# Editing a minibinder against an archaeal flavodoxin

The target is a flavodoxin from Candidatus Bathyarchaeota archaeon: MDFSLLHGLYVKLSLINKPTGAFQHSELALMKSLVIYYSRSGNTRLVAEQISQEIGADIAEIIDKKKRKGLFGFILSGYDATRERLTKIVEIEKSPQDYDLIVIGTPMWNKRIAPAVRTYLKEKSFSGKHVALFCTNLGSPSERVFSTLKQLIPGCDFVSELTVTHVKKELAENKEKISEWAKNIILKTK

The starting design is a 66-residue minibinder: MEEELAKIDFEAFFSSLDDPEEYFEQLLEENYGDEGVTPEELLDGVSRISPTGARYFREAMAVFLR

The predicted pose of the binder on its target:
């Protein structure tokens, strides 16, 4: 008898069936998760939304008050990121202090994080939290992105890092990669 | 936006790109791939704000086309 299949299904159903206010029915009700991300063109948003759905996390988009759409917006965005600039962002009501696991996502622009993400991380404390990181790119090494994120929020338990390359071009393969990663970060934060 | 772009030293910026080929690929993918805009039309757009930027963009495109 393969009890692992039955156990996996049972755990999945328990996660889905937690009632509002029925705190004792799920261990995931004790571990609140938040996905925070910035996205210019929607690639990072697709990844963030899938992670949020898979782990039952709240989600918040960082909104950059600087306009970045179009050719000129992209050029300016690359310049700002290369210069490691801050920006002005819309206030986010959800506070990382109310969560146990924070997932942070950014596009990679010239091996740097987006200015909106840099700004948000400089304004908030994540000390004592479990933190997972992801970025979206087209294949260049992402090590600098993750080291920058870690330097901006010291005192965290950094659980895992994910790079999602060619989000839309490799959609089916990326969906599987993201799903496996999302399951693993939950296991690592217990 | 145009006022802020006019302040950019495009030669310094493009020379500082750690991966110019990926940067220009990303520019093409995110801004004009869905609308059918050609690299030539993108280059014309860049040249209106920076002839230096157009040169670096043209050089990066030549690498992609090899």
């Amino acid at each position: 008898m393969d009890f692992s299949l039955l156990h996996g299904l049972y755990v999945k159903l328990s996660l889905i069936n937690k009632p509002t206010g029925a705190f004792q029915h799920s261990e995931l009700a004790l571990m609140k998760s938040l996905v925070i991300y910035y996205s210019r063109s929607g690639n990072t948003r697709l990844v963030a939304e899938q992670i949020s759905q898979e782990i039952g996390a709240d989600i918040a988009e960082i909104i950059d008050k600087k306009k970045r759409k179009g050719l000129f917006g992209f050029i300016l965005s690359g310049y700002d990121a290369t210069r490691e600039r801050l920006t002005k962002i819309v206030e986010i009501e959800k506070s990382p202090q109310d969560y146990d696991l924070i997932v942070i996502g950014t596009p990679m622009w010239n091996k740097r994080i987006a200015p909106a993400v840099r700004t948000y991380l400089k304004e908030k404390s994540f000390s004592g939290k479990h933190v997972a990181l992801f970025c979206t790119n087209l294949g260049s090494p992402s090590e600098r992105v993750f080291s920058t994120l870690k330097q901006l929020i010291p005192g965290c338990d950094f659980v895992s890092e994910l790079t999602v390359t060619h989000v839309k071009k490799e959609l089916a393969e990326n969906k599987e990669k993201i799903s496996e990663w999302a399951k693993n970060i939950i296991l690592k934060t217990k | 936006m145009e006022e802020e772009l006019a302040k950019i030293d495009f030669e310094a910026f493009f020379s500082s790109l750690d991966d110019p080929e990926e940067y220009f690929e990303q520019l093409l993918e995110e801004n004009y791939g869905d609308e059918g805009v050609t690299p030539e039309e993108l280059l014309d757009g860049v040249s209106r704000i920076s002839p230096t930027g157009a040169r670096y963009f043209r050089e990066a495109m030549a690498v992609f086309l090899r």

The site centers on a target helix carrying Leu71, Phe72, Phe74, Ile75, Leu76 and Tyr79. Beside this largely nonpolar surface lie more polar loops, around Arg40, Asn110 and Ser140.

All structures and binding outcomes here are computed, not measured. Each trial edits the current lead, initially the starting design, and is compared with it.

## Trial 1: leucine 17 to isoleucine

The modelled interaction is essentially unchanged. Leu17, in a binder loop, rests against target Asn110, whereas isoleucine only grazes it. Elsewhere, binder Glu25 gains a salt bridge to target Lys169. Close packing at position 17 seems dispensable, but the edit is not kept.

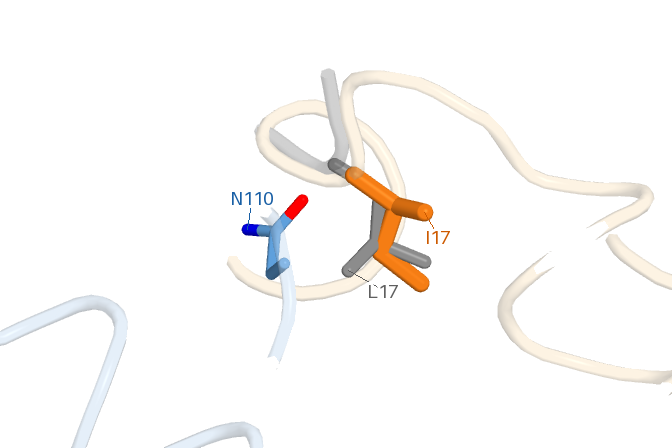
Leucine 17 to isoleucine beside Asn110, with the old side chain gray, the new one orange and target residues blue. Each close-up shows one of several predicted models, with close polar atoms joined by dashes; the discussion ignores those that don't recur across predictions.

## Trial 2: leucine 27 to valine, glutamate 29 to aspartate, arginine 48 to tyrosine

The calculation disfavors this trio. In the lead's third helix, Leu27 packs against target Leu71 and Phe74 while Glu29 skims the surface; Arg48, in the fourth, has no lasting partner. Shorter valine might underfill the nonpolar contact, but the variant cannot be placed reliably and no edit is tested alone.

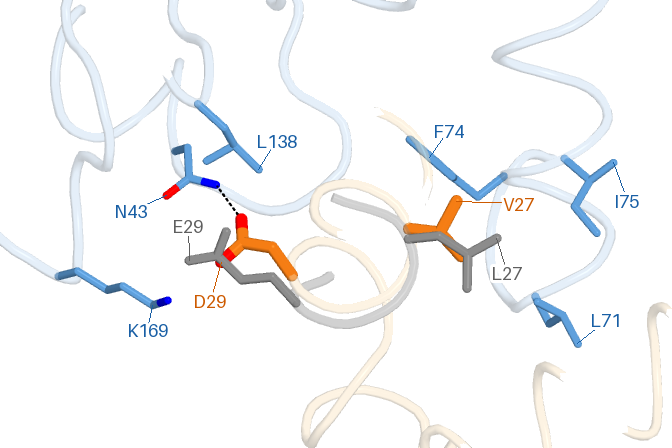
Leucine 27 to valine and glutamate 29 to aspartate, near target Leu71, Phe74 and Leu138.

## Trial 3: leucine 17 to arginine, glutamate 25 to tyrosine, glutamine 26 to serine

Here the modelled interaction gets much weaker. Besides Leu17's loop contact, the lead has Glu25 and Gln26 lying against target Leu138, with Gln26 also reaching Phe74. Serine is probably too short to span both, though the new binding geometry is too uncertain to confirm that.

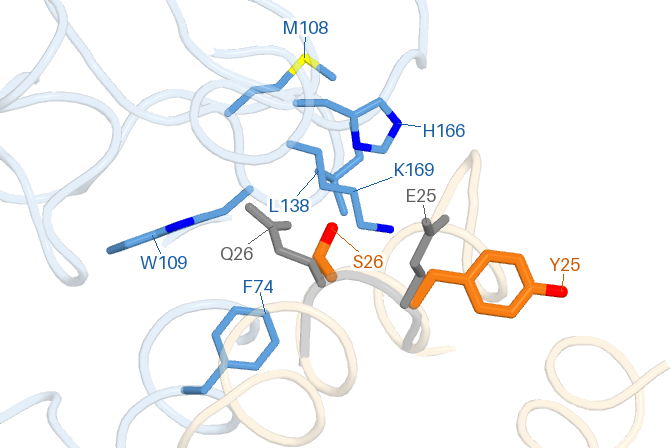
Glutamate 25 to tyrosine and glutamine 26 to serine, overlaid on the earlier pose near target Phe74 and Leu138.

## Trial 4: tyrosine 23 to glutamate, glutamine 26 to methionine

This pair is strongly disfavored by the calculation. Both original third-helix residues touch target Phe74, and the variant finds no dependable arrangement. Putting a charge beside that ring could be costly, as could losing the glutamine's amide.

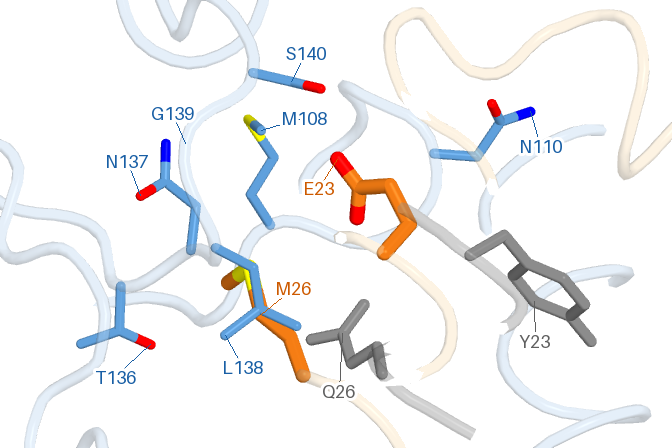
Tyrosine 23 to glutamate and glutamine 26 to methionine, overlaid on the earlier pose near target Asn110 and Leu138.

## Trial 5: phenylalanine 13 to methionine

With methionine, the modelled interaction gets weaker. Phe13, in the binder's second helix, lies across target Gly78, Tyr79 and Thr82. The variant's placement is uncertain, but a flat ring plausibly covers the surface over a glycine better than a flexible chain does.

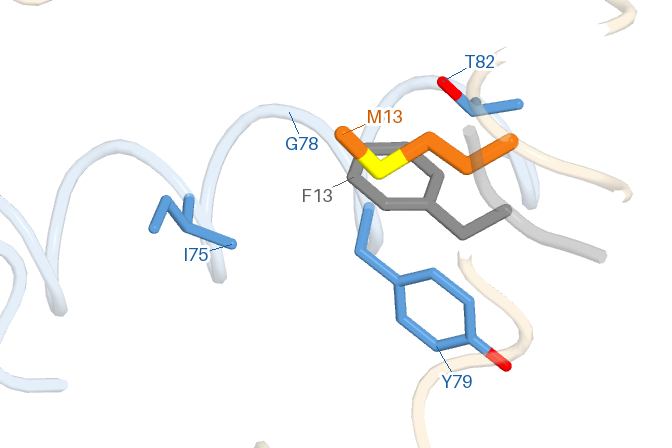
Phenylalanine 13 to methionine, with target Gly78, Tyr79 and Thr82.

## Trial 6: arginine 48 to isoleucine

The calculation disfavors isoleucine, and the predicted complex becomes unreliable. Arg48 makes no consistent target contact, so the contacts do not explain this. It may support the binder's own fold.

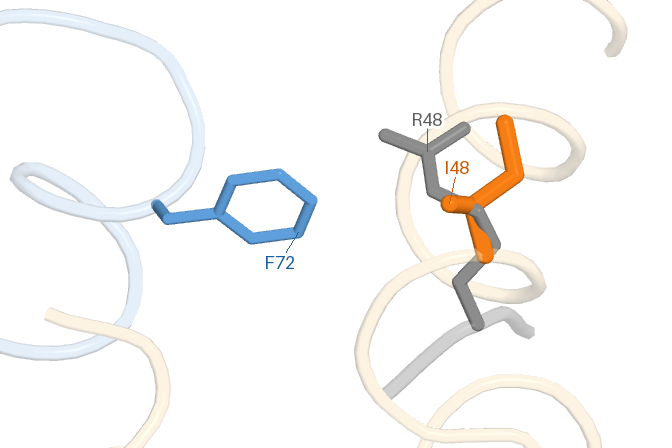
Arginine 48 to isoleucine, with target Phe72.

## Trial 7: aspartate 18 to serine, leucine 27 to arginine

Together these make the modelled interaction far weaker, leaving no trustworthy pose. In the lead, loop residue Asp18 forms salt bridges with target Arg112 and Arg144, which serine cannot do. Arginine at 27 also brings charge to the nonpolar patch at target Leu71 and Phe74. Either could be responsible.

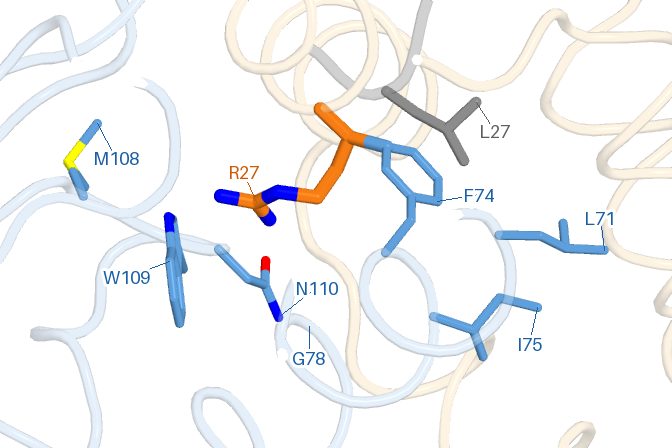
Leucine 27 to arginine, near target Leu71, Phe74 and Ile75.

## Trial 8: aspartate 19 to tyrosine, arginine 48 to aspartate

The modelled interaction weakens, and how the variant docks is unclear. Loop residue Asp19 hydrogen-bonds to target Ser140, a contact that bulky tyrosine may not reproduce. However, replacing Arg48 was already disfavored on its own, so position 19 need not be the cause.

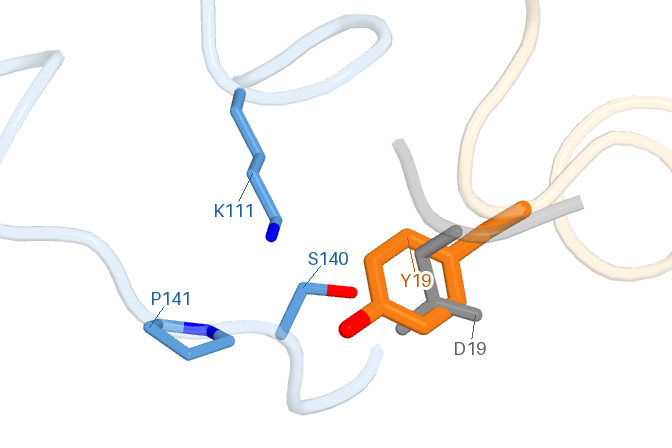
Aspartate 19 to tyrosine, near target Lys111 and Ser140.

## Trial 9: leucine 27 to glutamine, glutamate 29 to arginine, isoleucine 49 to valine

The calculation strongly disfavors this set and yields no convincing complex. Leu27 turns polar, Glu29 reverses charge near target Lys169, and fourth-helix Ile49, which packs against target Phe72, shrinks. Each variant lacking Leu27 has fared worse, suggesting it matters, though other edits always came along.

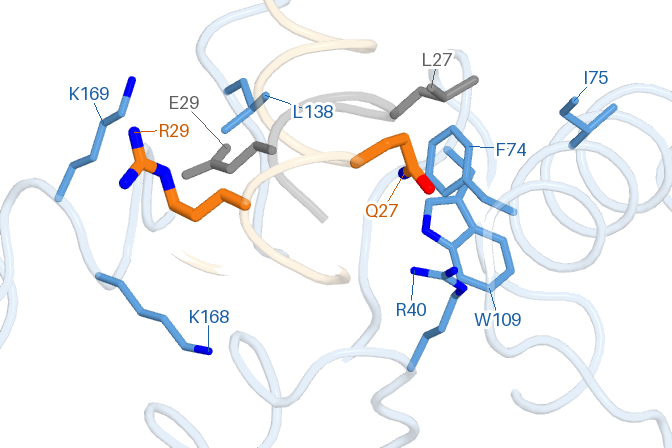
Leucine 27 to glutamine and glutamate 29 to arginine, overlaid on the earlier pose near target Phe74 and Lys169.

## Trial 10: valine 37 to tyrosine

The modelled interaction gets much stronger, and this variant becomes the current lead. Val37, in the loop between the binder's third and fourth helices, had no regular target partner; tyrosine brushes target Gly70 and Leu71.

Elsewhere, binder Phe14 meets target Ile75 and binder Asp19 engages target Asn110 and Lys111, while Met1 and Leu5 lose some packing. The ring's light touch hardly explains so large a gain, so it may act by steadying the loop or reseating the binder.

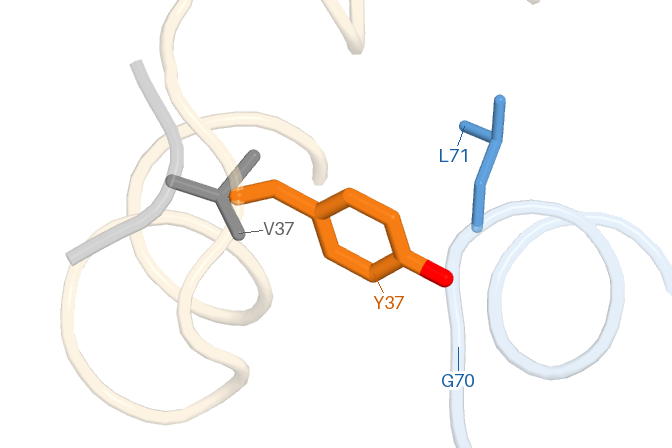
Valine 37 to tyrosine beside target Gly70 and Leu71, with the old binder overlaid on the new pose.

## Trial 11: phenylalanine 14 to tyrosine, glutamate 22 to lysine, glutamate 30 to methionine

This combination is heavily disfavored by the calculation. In the lead, Phe14 packs against target Ile75. On the third helix, Glu22 hydrogen-bonds to the target backbone from Leu138 to Ser140, and Glu30 pairs with target Arg40. Neither lysine nor methionine can stand in for a carboxylate, a likely problem, although the variant's own contacts remain unresolved.

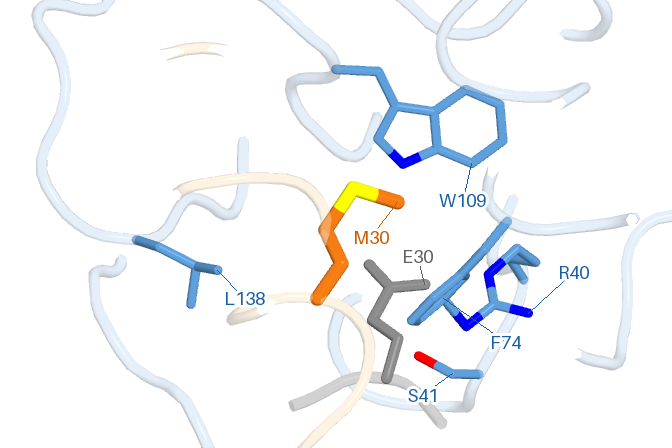
Glutamate 30 to methionine, near target Arg40, Ser41 and Phe74.

## Trial 12: methionine 1 to valine

The modelled interaction holds about steady. The binder's terminal methionine lies against target Gly73 and Leu76, while valine just reaches Lys67 and Leu76. Packing here appears to contribute little, and the lead keeps Met1.

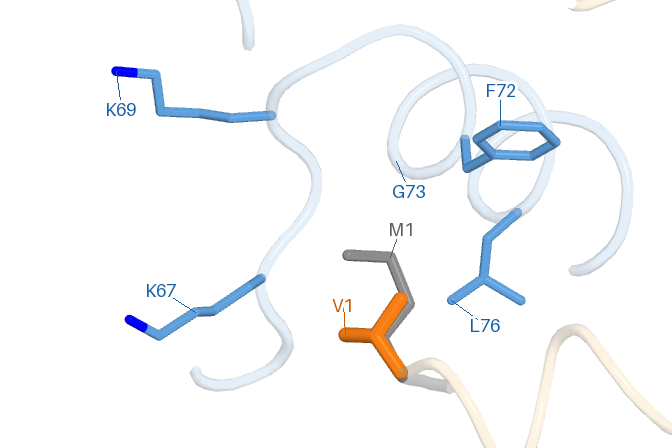
Methionine 1 to valine, near target Lys67, Gly73 and Leu76.

## Trial 13: tyrosine 23 to phenylalanine, glycine 33 to glutamate

The calculation favors this pair, and both edits carry forward. Phe23 keeps the contact with target Phe74 and adds Gly78, so a ring without a hydroxyl may suit this nonpolar spot. Position 33 has no stable target contact either way, but replacing glycine could firm up the third helix.

Nearby, binder Glu30 gains a hydrogen bond to target Ser41, while binder Glu29 loses one to target Asn43. The credit cannot be divided between the edits.

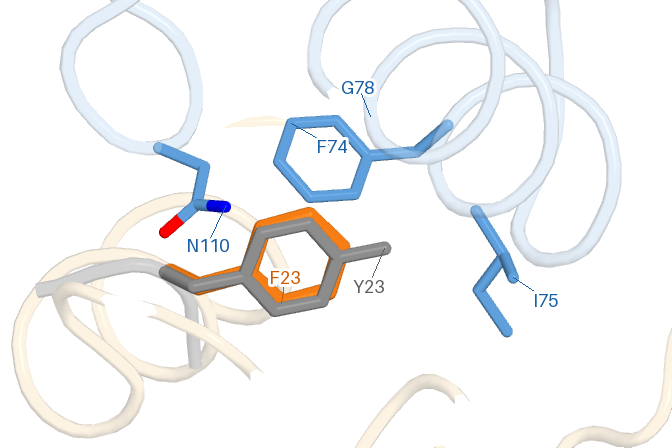
Tyrosine 23 to phenylalanine, with target Phe74 and Gly78.

## Trial 14: phenylalanine 13 to tyrosine, glutamate 29 to glutamine, aspartate 34 to asparagine

With these edits the modelled interaction gets stronger, and all three join the current lead. Tyr13 gives up target Thr82 but stays against Gly78 and Tyr79, adding hydrogen bonds to the backbone of Ile75 and Tyr79. Unlike methionine, it preserves the ring.

On the third helix, Gln29 hydrogen-bonds to target Asn43, which glutamate only grazed. Asn34 keeps target Ser41 and trades a salt bridge with Lys168 for hydrogen bonds to Lys168 and Asn43. Amides both donate and accept hydrogen bonds, which may suit this polar edge, though no edit is isolated.

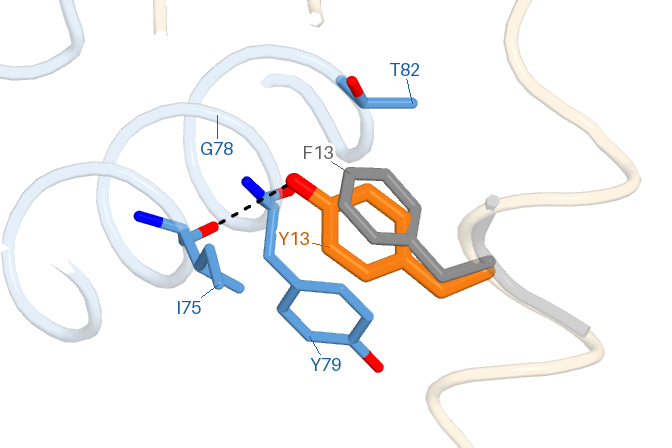
Phenylalanine 13 to tyrosine, with target Ile75, Gly78 and Tyr79.

## Trial 15: glutamate 22 to glycine, glutamine 26 to tryptophan

The modelled interaction becomes much weaker. Glycine forfeits Glu22's hydrogen bonds to the target's Leu138–Ser140 loop. Tryptophan packs against target Phe74, Gly78, Trp109 and Asn110, but loses Gln26's hydrogen bond to the target Met108 backbone. The binder shifts, and its Tyr13 loses hold of target Ile75 and Gly78. Added bulk apparently cannot make up for the lost polar anchoring.

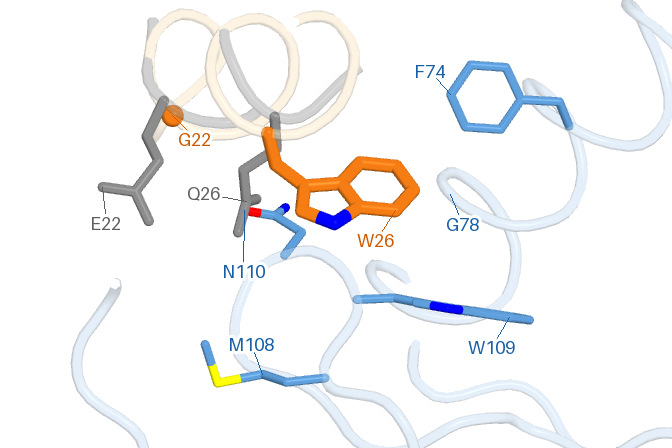
Glutamate 22 to glycine and glutamine 26 to tryptophan near target Phe74 and Trp109, with the old binder overlaid on the new pose.

## Trial 16: methionine 1 to glutamine

The calculation shows no real preference. Glutamine retains methionine's contact with target Leu76 and adds a hydrogen bond to the target Lys67 backbone. As with valine, the terminus seems tolerant, and Met1 stays.

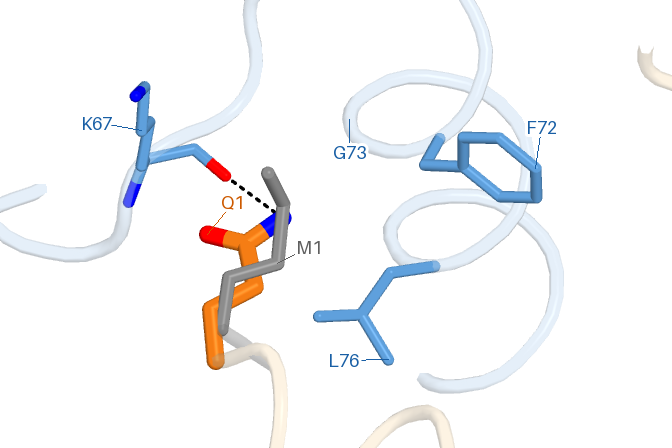
Methionine 1 to glutamine, near target Lys67 and Leu76.

## Trial 17: isoleucine 8 to leucine, aspartate 18 to arginine, aspartate 19 to valine

These loop edits are strongly disfavored by the calculation. None of the new residues holds onto the target. Gone are Ile8's packing on target Tyr79, Asp18's salt bridges to Arg112 and Arg144, and the aspartates' hydrogen bonds to Asn110 and Ser140. Arginine facing a positive patch is a plausible cause, though the other edits may contribute.

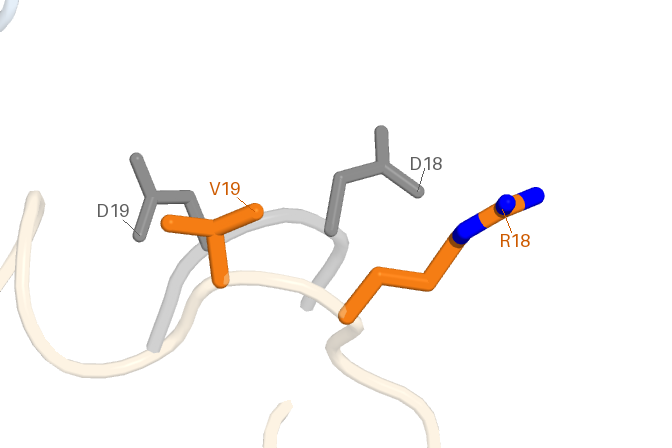
Aspartate 18 to arginine and aspartate 19 to valine, with the old binder overlaid on the new pose and no target residue close enough to draw.

## The final design

The best design overall comes from trial 14: MEEELAKIDFEAYFSSLDDPEEFFEQLLQENYENEGYTPEELLDGVSRISPTGARYFREAMAVFLR

It carries Tyr13, Phe23, Gln29, Glu33, Asn34 and Tyr37. Its interface is confidently predicted, and its modelled interaction is much stronger than the starting design's.

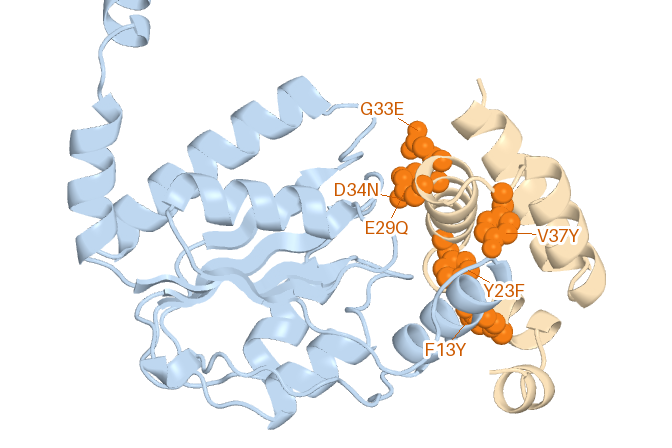
The final complex, with the target pale blue, the binder pale orange and side chains that differ from the start as orange spheres.

## What this target wants

The predictions favor nonpolar cover for the target helix: aromatic rings at binder positions 13, 14 and 23, Leu27 against Leu71, Phe74 and Ile75, and Ile49 against Phe72. Tyrosine at 37, beside target Gly70, gives the clearest single-edit gain.

Around that core, they favor acidic binder residues: Asp18 facing target Arg112 and Arg144, Asp19 and Glu22 at the Ser140 loop, and Glu30 facing Arg40. Amides at 26, 29 and 34 supply further hydrogen bonds. Much of this evidence comes from grouped edits.

Position 1 is forgiving, and 17 tolerates isoleucine. The calculations argue against removing or reversing the acidic anchors, putting smaller or polar side chains at 27, losing the rings at 13 and 23, or replacing Gln26. They also favor keeping Arg48, despite its lack of a steady target partner.